# Mutating an antibody Fv against an Actinomyces ParE toxin

A tyrosine on a β-strand marked the binding site, alongside a helical surface rich in leucine and valine. The target was the ParE toxin of an Actinomyces ParDE type II toxin-antitoxin system.

Target sequence: MRSYVVRYLPRAQQELADAGLSVLEVSGDVDSAVRTVRHIVTVINSLSTMPSRHRVYTPSRSLSREYRYVRADQHLAFYWVDDESATVTVVRIIHVRADISRHLE

Starting Fv: VH: QVQLVQSGAEVKKPGSSVKVSCKASGGLLLLYYIGWVRQAPGQGLEWMGVINTFDGKTDYPQRFQGRVTITADESTATAYMELRSLRSDDTAVYYCARRSLLVGDDGDDYYWGQGTLVTVSS VL: DIQMTQSPSSLSASVGDRVTITCRASDMIGNHLNWYQHKPGEAPKLLIYSASNLQTGVPSRFSGSGSGTDFTLTINNLQPEDFATYYCQQSYPRISSFGGGTKVEIK

Modelled complex:
């Protein structure tokens, strides 16, 4: 089974941290914030195998690249797959209730 | 941006132990390597060990194995370094530093704490 | 543990000089080598990562080269603020070690 390197763009890294801090701010519960971040990372790390198994995001307008996405509870992770370099690039980590069209290019 | 704030300076006697704290201000202490480095007066930088805050695994150089323990507490966003059986040559400034566990597209971003002076005197 | 041998231990130079500092690892470390600048009373400052990549905000007069076991830091057109101690650091993967340092002093 082919293994992919999973990497995060700087914005995705920041958004992951922000997801944890947002849970902490709303709940006041550090353990809930930690569990949220651990869950998102666990789901994203699973992309090291068969990353093209998840849906392609099909927007109403054209984007510069094809995005695939996977859901981790209340967040969507958007990513690119490069089969030639065996690399998954996590581009964005966006809350499911956000306006996705405003966050992707 | 998460800052690392370390505990204050300490004066210790030989044979005792010291536990220096390193708190991630404004963030969670998850998804990082937290490393510890010291510099004795007139000496170079010396790596003491590291913890992976995601899985809790630690690694120590052979010279510190058995004397140093590095821990992390997710609930308080604080890492600790404990050095036991102190000697006068353990007098140094002790730094914590963090690096992301996440594979990125740019540099190794070790962010350093301000340092903690530990003086061991008899 | 991987040992890092850094040379020279000190050097004297003038503003405008080109200085070269070398670092050798006791075992293959690929390109997993960082260069730091350290001044008294401050935390170490990262200059070069992954052997040859310039950290954001570091002047281009700093450059790094090498791979495997032999690495070089070069400072072109030495400036007054460059008088400091420089360290190489092996960064792979969880255990890290530093070279002994090179003190760059004003001639």
């Amino acid at each position: 089974m082919r293994s992919y390197v999973v990497r995060y763009l700087p914005r995705a890294q920041q958004e992951l941290a922000d997801a944890g801090l947002s849970v902490l701010e709303v709940s006041g519960d550090v353990d809930s914030a930690v569990r949220t971040v651990r869950h998102i990372v666990t789901v994203i790390n699973s992309l090291s195998t068969m990353p093209s198994r998840h849906r392609v995001y099909t927007p109403s307008r054209s984007l510069s690249r094809e995005y695939r996405y996977v859901r981790a509870d209340q967040h969507l992770a958007f990513y690119w797959v490069d089969d030639e370099s065996a690399t998954v690039t996590v581009v964005r980590i966006i809350h499911v209730r956000a306006d996705i069209s405003r966050h992707l290019e | 941006q998460v800052q690392l704030v370390q505990s204050g300076a300490e004066v210790k006697k030989p044979g005792s132990s010291v536990k220096v704290s390193c708190k991630a201000s404004g963030g969670l202490l998850l998804l990082y390597y937290i490393g510890w480095v010291r510099q004795a007066p007139g000496q170079g930088l010396e790596w003491m060990g590291v913890i992976n805050t995601f899985d809790g695994k630690t690694d120590y150089p052979q010279r510190f194995q058995g004397r140093v323990t590095i821990t992390a507490d997710e609930s308080t966003a604080t890492a600790y370094m404990e050095l036991r059986s102190l000697r006068s040559d353990d007098t140094a400034v002790y730094y914590c530093a963090r690096r992301s566990l996440l594979v990125g597209d740019d540099g190794d971003d070790y962010y350093w704490g301000q340092g903690t002076l530990v003086t061991v005197s008899s | 543990d991987i040992q890092m041998t850094q040379s020279p231990s000190s050097l004297s130079a003038s503003v405008g000089d080109r200085v070269t500092i070398t670092c050798r690892a006791s075992d293959m470390i690929g390109n997993h080598l960082n260069w730091y600048q350290h001044k008294p009373g401050e935390a170490p400052k990262l200059l070069i990562y992954s052997a040859s990549n310039l950290q954001t905000g570091v002047p281009s007069r700093f450059s790094g080269s090498g791979s495997g076991t032999d690495f070089t830091l070069t400072i072109n057109n030495l400036q007054p603020e460059d008088f400091a101690t420089y360290y190489c650091q092996q960064s792979y993967p969880r255990i890290s070690s530093f070279g002994g340092g090179t003190k760059v002093e004003i001639k």

All structures were modeled, so every binding effect was a prediction rather than a measurement. Numbering ran sequentially along each chain. Binder residues are marked VH or VL, and unmarked residues belong to the target.

At the start, CDR-H1 and CDR-H2 lay against the helices, while CDR-H3 met the strand at Arg7 and Tyr8. Each step mutated the parent sequence, meaning the best design so far.

## Step 1: VH L28Y + V103Y + G104Q

VH Leu28 rested on Gly20, VH Val103 contacted Arg7 and paired backbones with Tyr8, and VH Gly104 grazed Arg7, Tyr8 and Gln13. When introduced together, the mutations were predicted to impair binding severely and were dropped. No reliable pose emerged; three larger side chains may have crowded the interface.

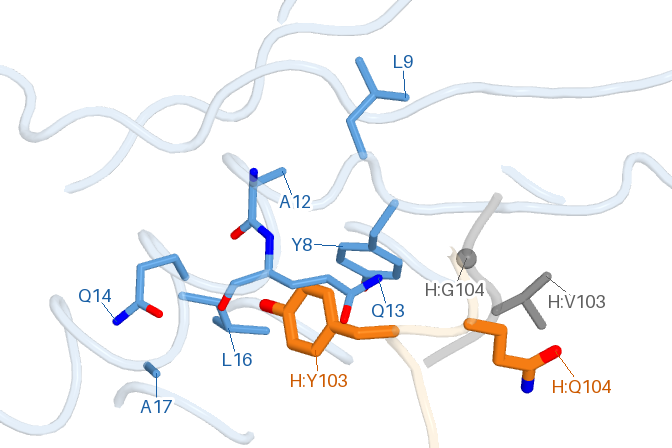
VH V103Y + G104Q overlaid on the parent pose near Tyr8 and Gln13, with old side chains gray, new ones orange and target residues blue. Only one of the repeated predictions is pictured each time, with dashes for its possible hydrogen bonds; some don't hold up in repeat predictions, and the text doesn't count them.

## Step 2: VH F54L + L102N

VH Phe54 lay against Arg38 and Val41, its backbone hydrogen-bonded to Arg38, while VH Leu102 contacted Tyr8 and Gln13. Edited this way, the binder was expected to bind far less strongly, so the parent stayed. Its placement was uncertain, but polar asparagine plausibly replaced leucine poorly against Tyr8.

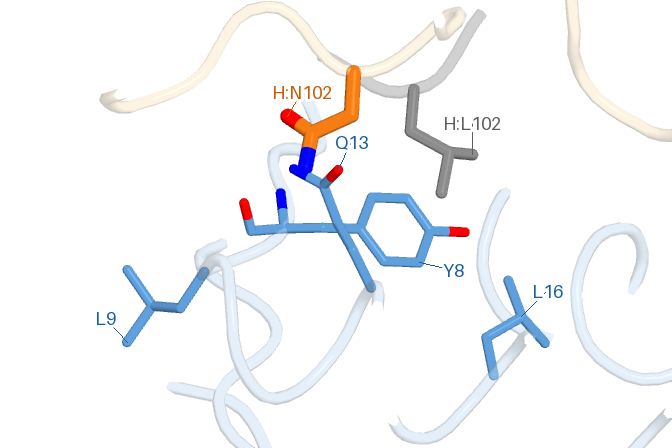
VH L102N overlaid on the parent pose near Tyr8, Gln13 and Leu16.

## Step 3: VH G26S + G104S

VH Gly26 brushed Leu21, and VH Gly104 skimmed the strand and Gln13. The serines seemed inconsequential for predicted binding and were not kept. VH Ser104 gained a hydrogen bond to Gln13, which perhaps only replaced one to water.

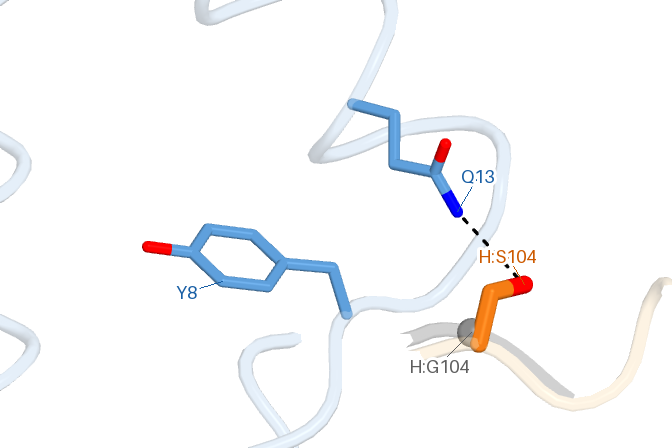
VH G104S beside Tyr8 and Gln13.

## Step 4: VH F54E + L102K

VH Phe54 had covered Arg38 and Val41, and VH Leu102 had met Tyr8 and Gln13. Basically, the pair pushed predicted binding sharply downward and was discarded. VH Glu54 kept only the backbone bond, and the salt bridge from VH Glu74 to Arg38 disappeared. VH Lys102 added Val41 contact and backbone bonds to Tyr8 and Gln13, but placing charge against nonpolar surface probably cost more.

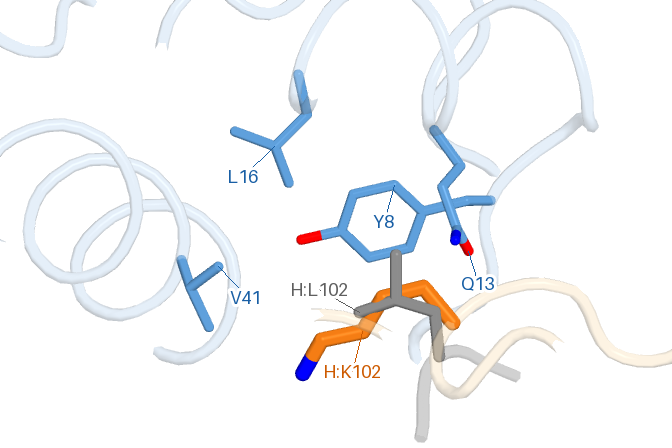
VH L102K among Tyr8, Gln13, Leu16 and Val41.

## Step 5: VH F54V + V103L + G104A

VH Phe54 sat on Arg38 and Val41, while VH Val103 and VH Gly104 bordered Arg7 and Tyr8. Once introduced, these mutations greatly impaired modeled binding, and the parent stood. No dependable pose showed why, although valine may have been too short to replace the ring.

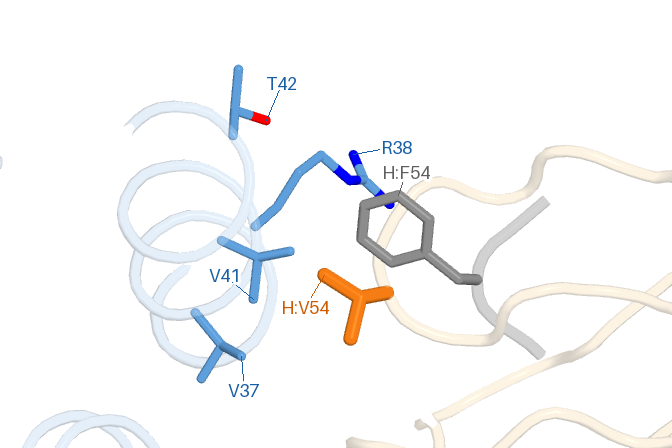
VH F54V near Val37, Arg38 and Val41.

## Step 6: VH G26I + G27Y + L102I

Both CDR-H1 glycines grazed Leu21, and VH Leu102 leaned on Tyr8 and Gln13. With these changes, the Fv was predicted to bind much less strongly and was set aside. The complex was unresolved. Lost glycine flexibility or isoleucine's branching near the backbone could have been responsible.

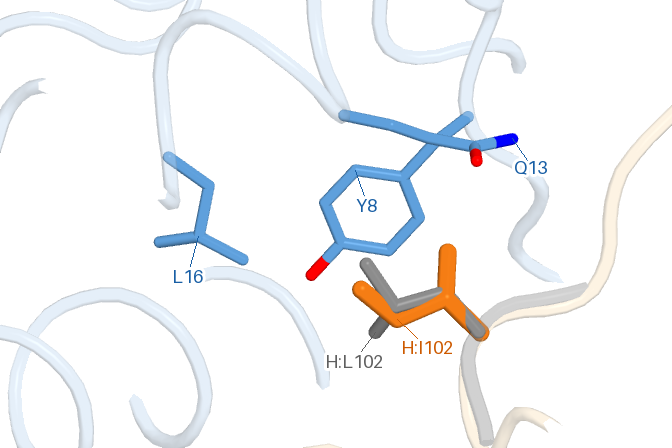
VH L102I near Tyr8, Gln13 and Leu16.

## Step 7: VH L30R + F54H + L102Q

VH Leu30 touched Val34, Val37 and Arg38; VH Phe54 touched Arg38 and Val41; VH Leu102 touched Tyr8 and Gln13. The set appeared highly unfavorable to computed binding and was rejected. No trustworthy pose remained, possibly because three hydrophobic contacts turned polar, one bringing positive charge toward Arg38.

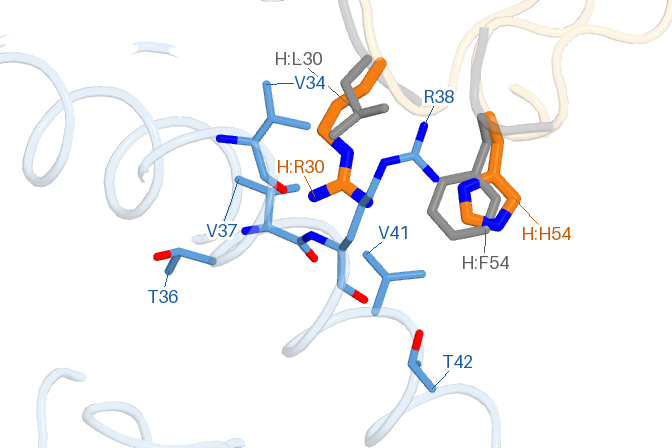
VH L30R + F54H overlaid on the parent pose near Val34, Arg38 and Val41.

## Step 8: VH L28Q + L102F

VH Leu28 covered Gly20, and VH Leu102 adjoined Tyr8 and Gln13. These mutations drove predicted binding far downward, leaving the parent in place. The variant could not be placed reliably, so contacts gave no explanation.

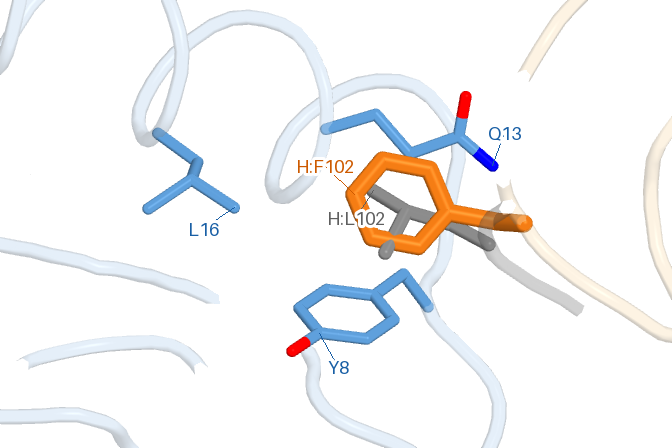
VH L102F near Tyr8, Gln13 and Leu16.

## Step 9: VH L30V + D105V + VL I95V

VH Leu30 contacted Val34, Val37 and Arg38, VH Asp105 formed a salt bridge with Arg7, and VL Ile95 in CDR-L3 had no lasting contact. When introduced, the trio improved predicted binding, giving a new parent sequence.

VH Val30 kept the same partners. VH Val105 traded the salt bridge for packing against Arg7 and Leu9 and a backbone hydrogen bond with Tyr8. Elsewhere, VH Leu31 lost Val41 and VH Glu74 lost its salt bridge. Valine favors extended backbones, so better strand pairing was a plausible cause, though no mutation was tested alone.

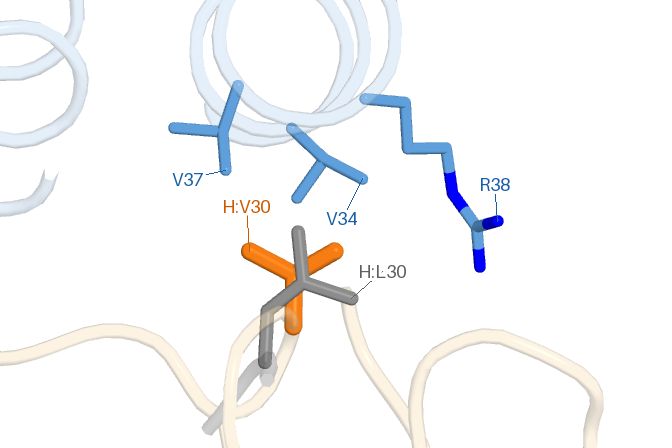
VH L30V beside Val34, Val37 and Arg38.

## Step 10: VH L28S + V30F + V103E

VH Leu28 met Gly20, VH Val30 met Val34, Val37 and Arg38, and VH Val103 lined the strand. So edited, the binder was expected to bind far more weakly and was dropped. With no settled pose, lost leucine packing and crowding by phenylalanine remained guesses.

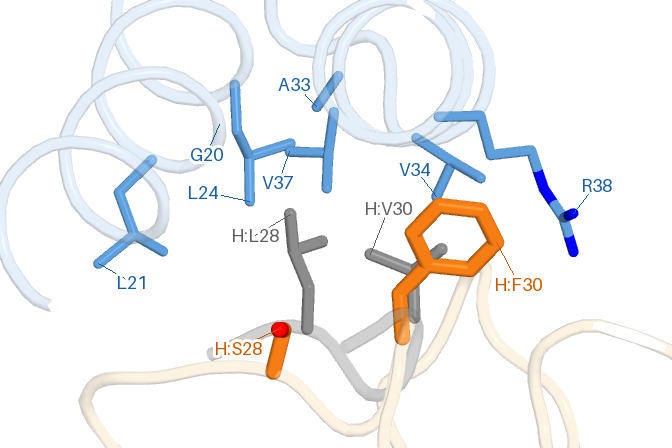
VH L28S + V30F overlaid on the parent pose near Gly20, Val34 and Val37.

## Step 11: VH L102H + V103W

VH Leu102 now reached Leu16 as well as Tyr8 and Gln13, and VH Val103 held Arg7 and Tyr8. The pair seemed unfavorable to modeled binding and was not kept. VH His102 retained only Gln13, with a hydrogen bond, VH Trp103 made no stable contact, and VH Val105 lost its packing. The rings apparently disturbed the loop's fit along the strand.

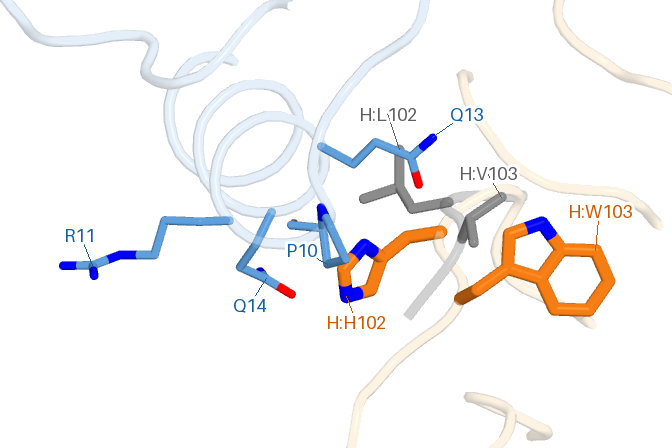
VH L102H + V103W near Pro10 and Gln13, with the parent overlaid on the new pose.

## Step 12: VH F54L + G104L

VH Phe54 covered Arg38 and Val41, while VH Gly104 hardly reached the target. Overall, predicted binding barely moved, and the parent stayed. VH Leu54 kept Arg38 but lost Val41, while VH Leu104 settled against Tyr8 and Gln13 and VH Leu102 lost Leu16. Gains and losses may have canceled. Tolerance of VH F54L here cast suspicion on VH L102N in step 2.

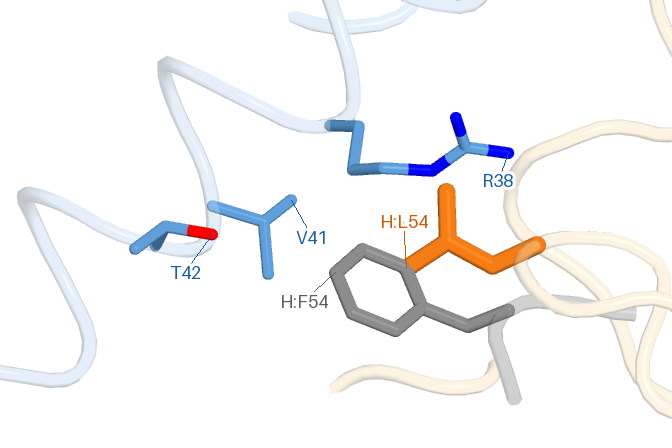
VH F54L near Arg38, Val41 and Thr42.

## Step 13: VH T53G + VL P93S

VH Thr53 in CDR-H2 grazed Arg38, and VL Pro93 in CDR-L3 made no persistent contact. Introduced together, the mutations improved computed binding and entered the parent sequence. Neither residue gained a contact, and VH Val30 lost Arg38, so contacts did not explain the improvement. Freer loop backbones were one possibility.

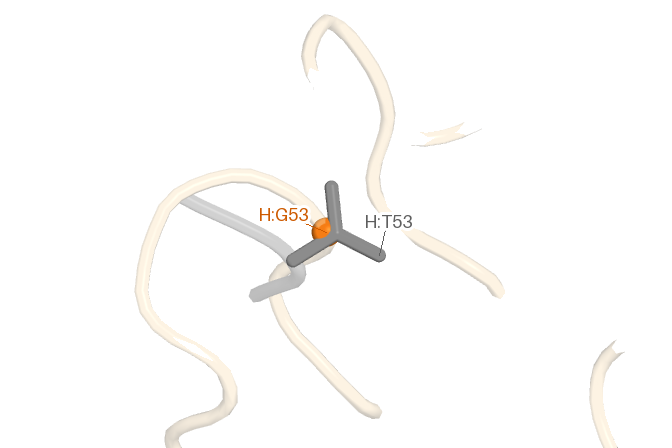
VH T53G, with no target residue close enough to draw.

## Step 14: VH R99D + V103K

VH Arg99 in CDR-H3 had no regular target partner, whereas VH Val103 engaged Arg7 and Tyr8. With this pair, the binder was predicted to bind less strongly and was rejected. VH Lys103 preserved both interactions, and VH Asp99 stayed unengaged. Contacts did not account for the loss; the charge reversal may have unsettled the loop.

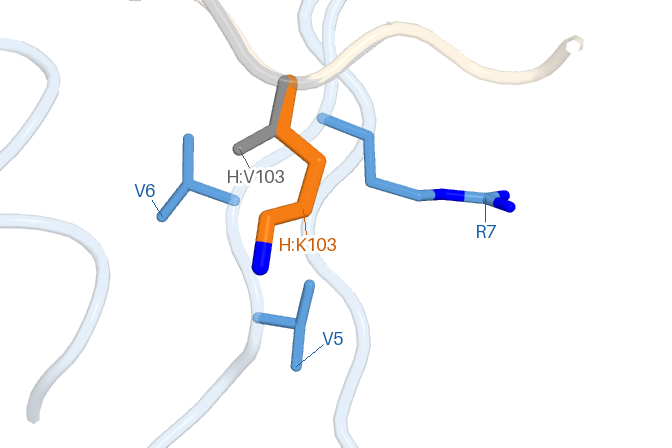
VH V103K beside Val5, Val6 and Arg7.

## Step 15: VH F54Y + V103K + G104L

VH Phe54 contacted Arg38 and Val41, VH Val103 followed the strand, and VH Gly104 skimmed it. The combination seemed neutral for predicted binding and was not adopted. VH Tyr54 preserved the ring's contacts, VH Lys103 added Val5, and VH Leu104 met Tyr8 and Gln13, while VH Leu102 again lost Leu16. Lysine's tolerance here made VH R99D the likelier problem in step 14.

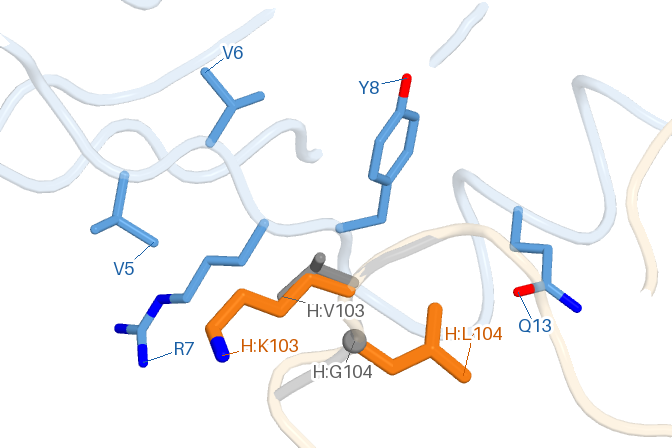
VH V103K + G104L near Val5, Arg7, Tyr8 and Gln13.

## Step 16: VH L31I + L102E

VH Leu31 nestled against Leu16, Ala17 and Val37, and VH Leu102 against Tyr8, Gln13 and Leu16. The mutations pushed modeled binding steeply downward and were discarded. VH Ile31 lost Val37. VH Glu102 remained against Tyr8 and Leu16, where stripping water from a carboxylate was probably costly.

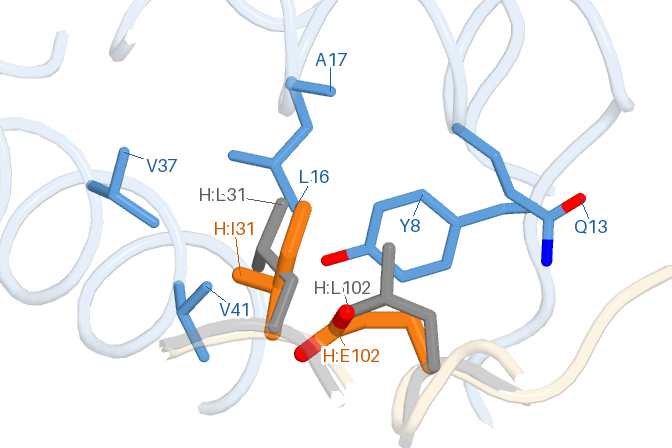
VH L31I + L102E among Tyr8, Leu16, Ala17 and Val37.

## Step 17: VH G26K + G27R

Both glycines lightly touched Leu21. When introduced, the basic residues had little effect on predicted binding, and the parent remained. They still only brushed Leu21, suggesting a permissive rim, although VH Val105 lost its backbone bond to Tyr8.

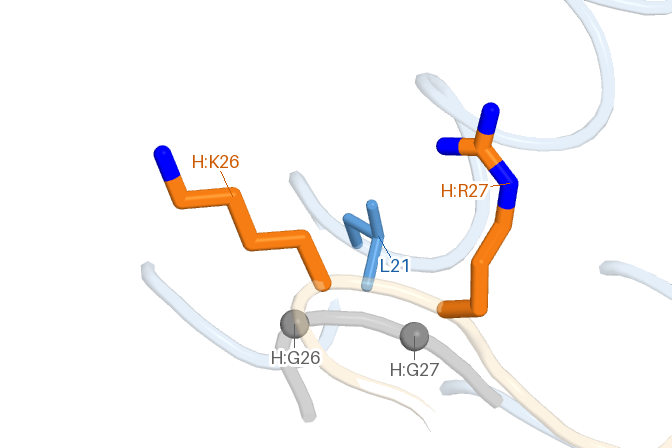
VH G26K + G27R near Leu21.

## Step 18: VH L102F + G104Y

VH Leu102 contacted Tyr8, Gln13 and Leu16, while VH Gly104 made only glancing contact. Carrying both rings, the binder was expected to bind less strongly and was not kept. VH Phe102 exchanged Gln13 for Val41, and VH Tyr104 lay against Gln13 and hydrogen-bonded to it. The added bulk may have strained the loop.

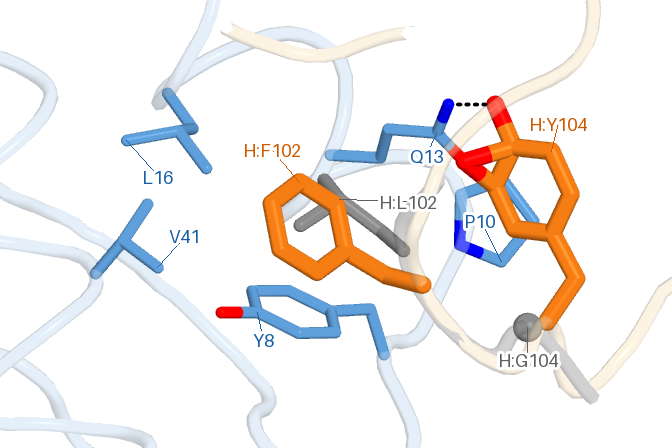
VH L102F + G104Y among Tyr8, Gln13, Leu16 and Val41.

## The final design and what the target favored

The best design came from step 13 and carried VH L30V + T53G + D105V with VL P93S + I95V. It was predicted to bind better than the start, with a confidently modeled interface.

Final sequence: VH: QVQLVQSGAEVKKPGSSVKVSCKASGGLLVLYYIGWVRQAPGQGLEWMGVINGFDGKTDYPQRFQGRVTITADESTATAYMELRSLRSDDTAVYYCARRSLLVGVDGDDYYWGQGTLVTVSS VL: DIQMTQSPSSLSASVGDRVTITCRASDMIGNHLNWYQHKPGEAPKLLIYSASNLQTGVPSRFSGSGSGTDFTLTINNLQPEDFATYYCQQSYSRVSSFGGGTKVEIK

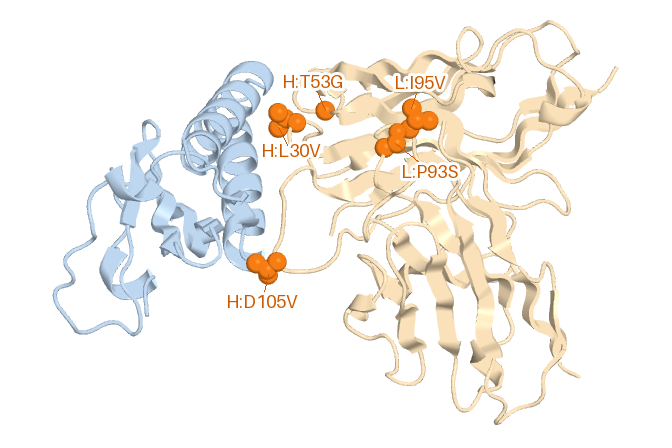
The final complex, with the target pale blue, the binder pale orange and side chains differing from the start as orange spheres.

The predictions favored a largely hydrophobic VH surface. On the helices, VH Leu28 covered Gly20 and Leu21, VH Val30 met Val34 and Val37, and VH Leu31 met Leu16, Ala17 and Val37. VH Phe54 lay over Arg38 and Val41, with tyrosine or leucine tolerated there alongside VH G104L. Along the strand, the models favored backbone pairing with Tyr8 through VH Val103 and VH Val105; lysine also preserved that pairing at VH position 103.

Leucine was the safest choice at VH position 102, against Tyr8, Gln13 and Leu16. Every variant replacing it fared worse, although each carried other mutations. The predictions argued against charge on the hydrophobic patch, several bulky additions to CDR-H3 at once, and probably charge reversal at VH Arg99. Extra hydrogen bonds to Gln13 never accompanied a predicted gain.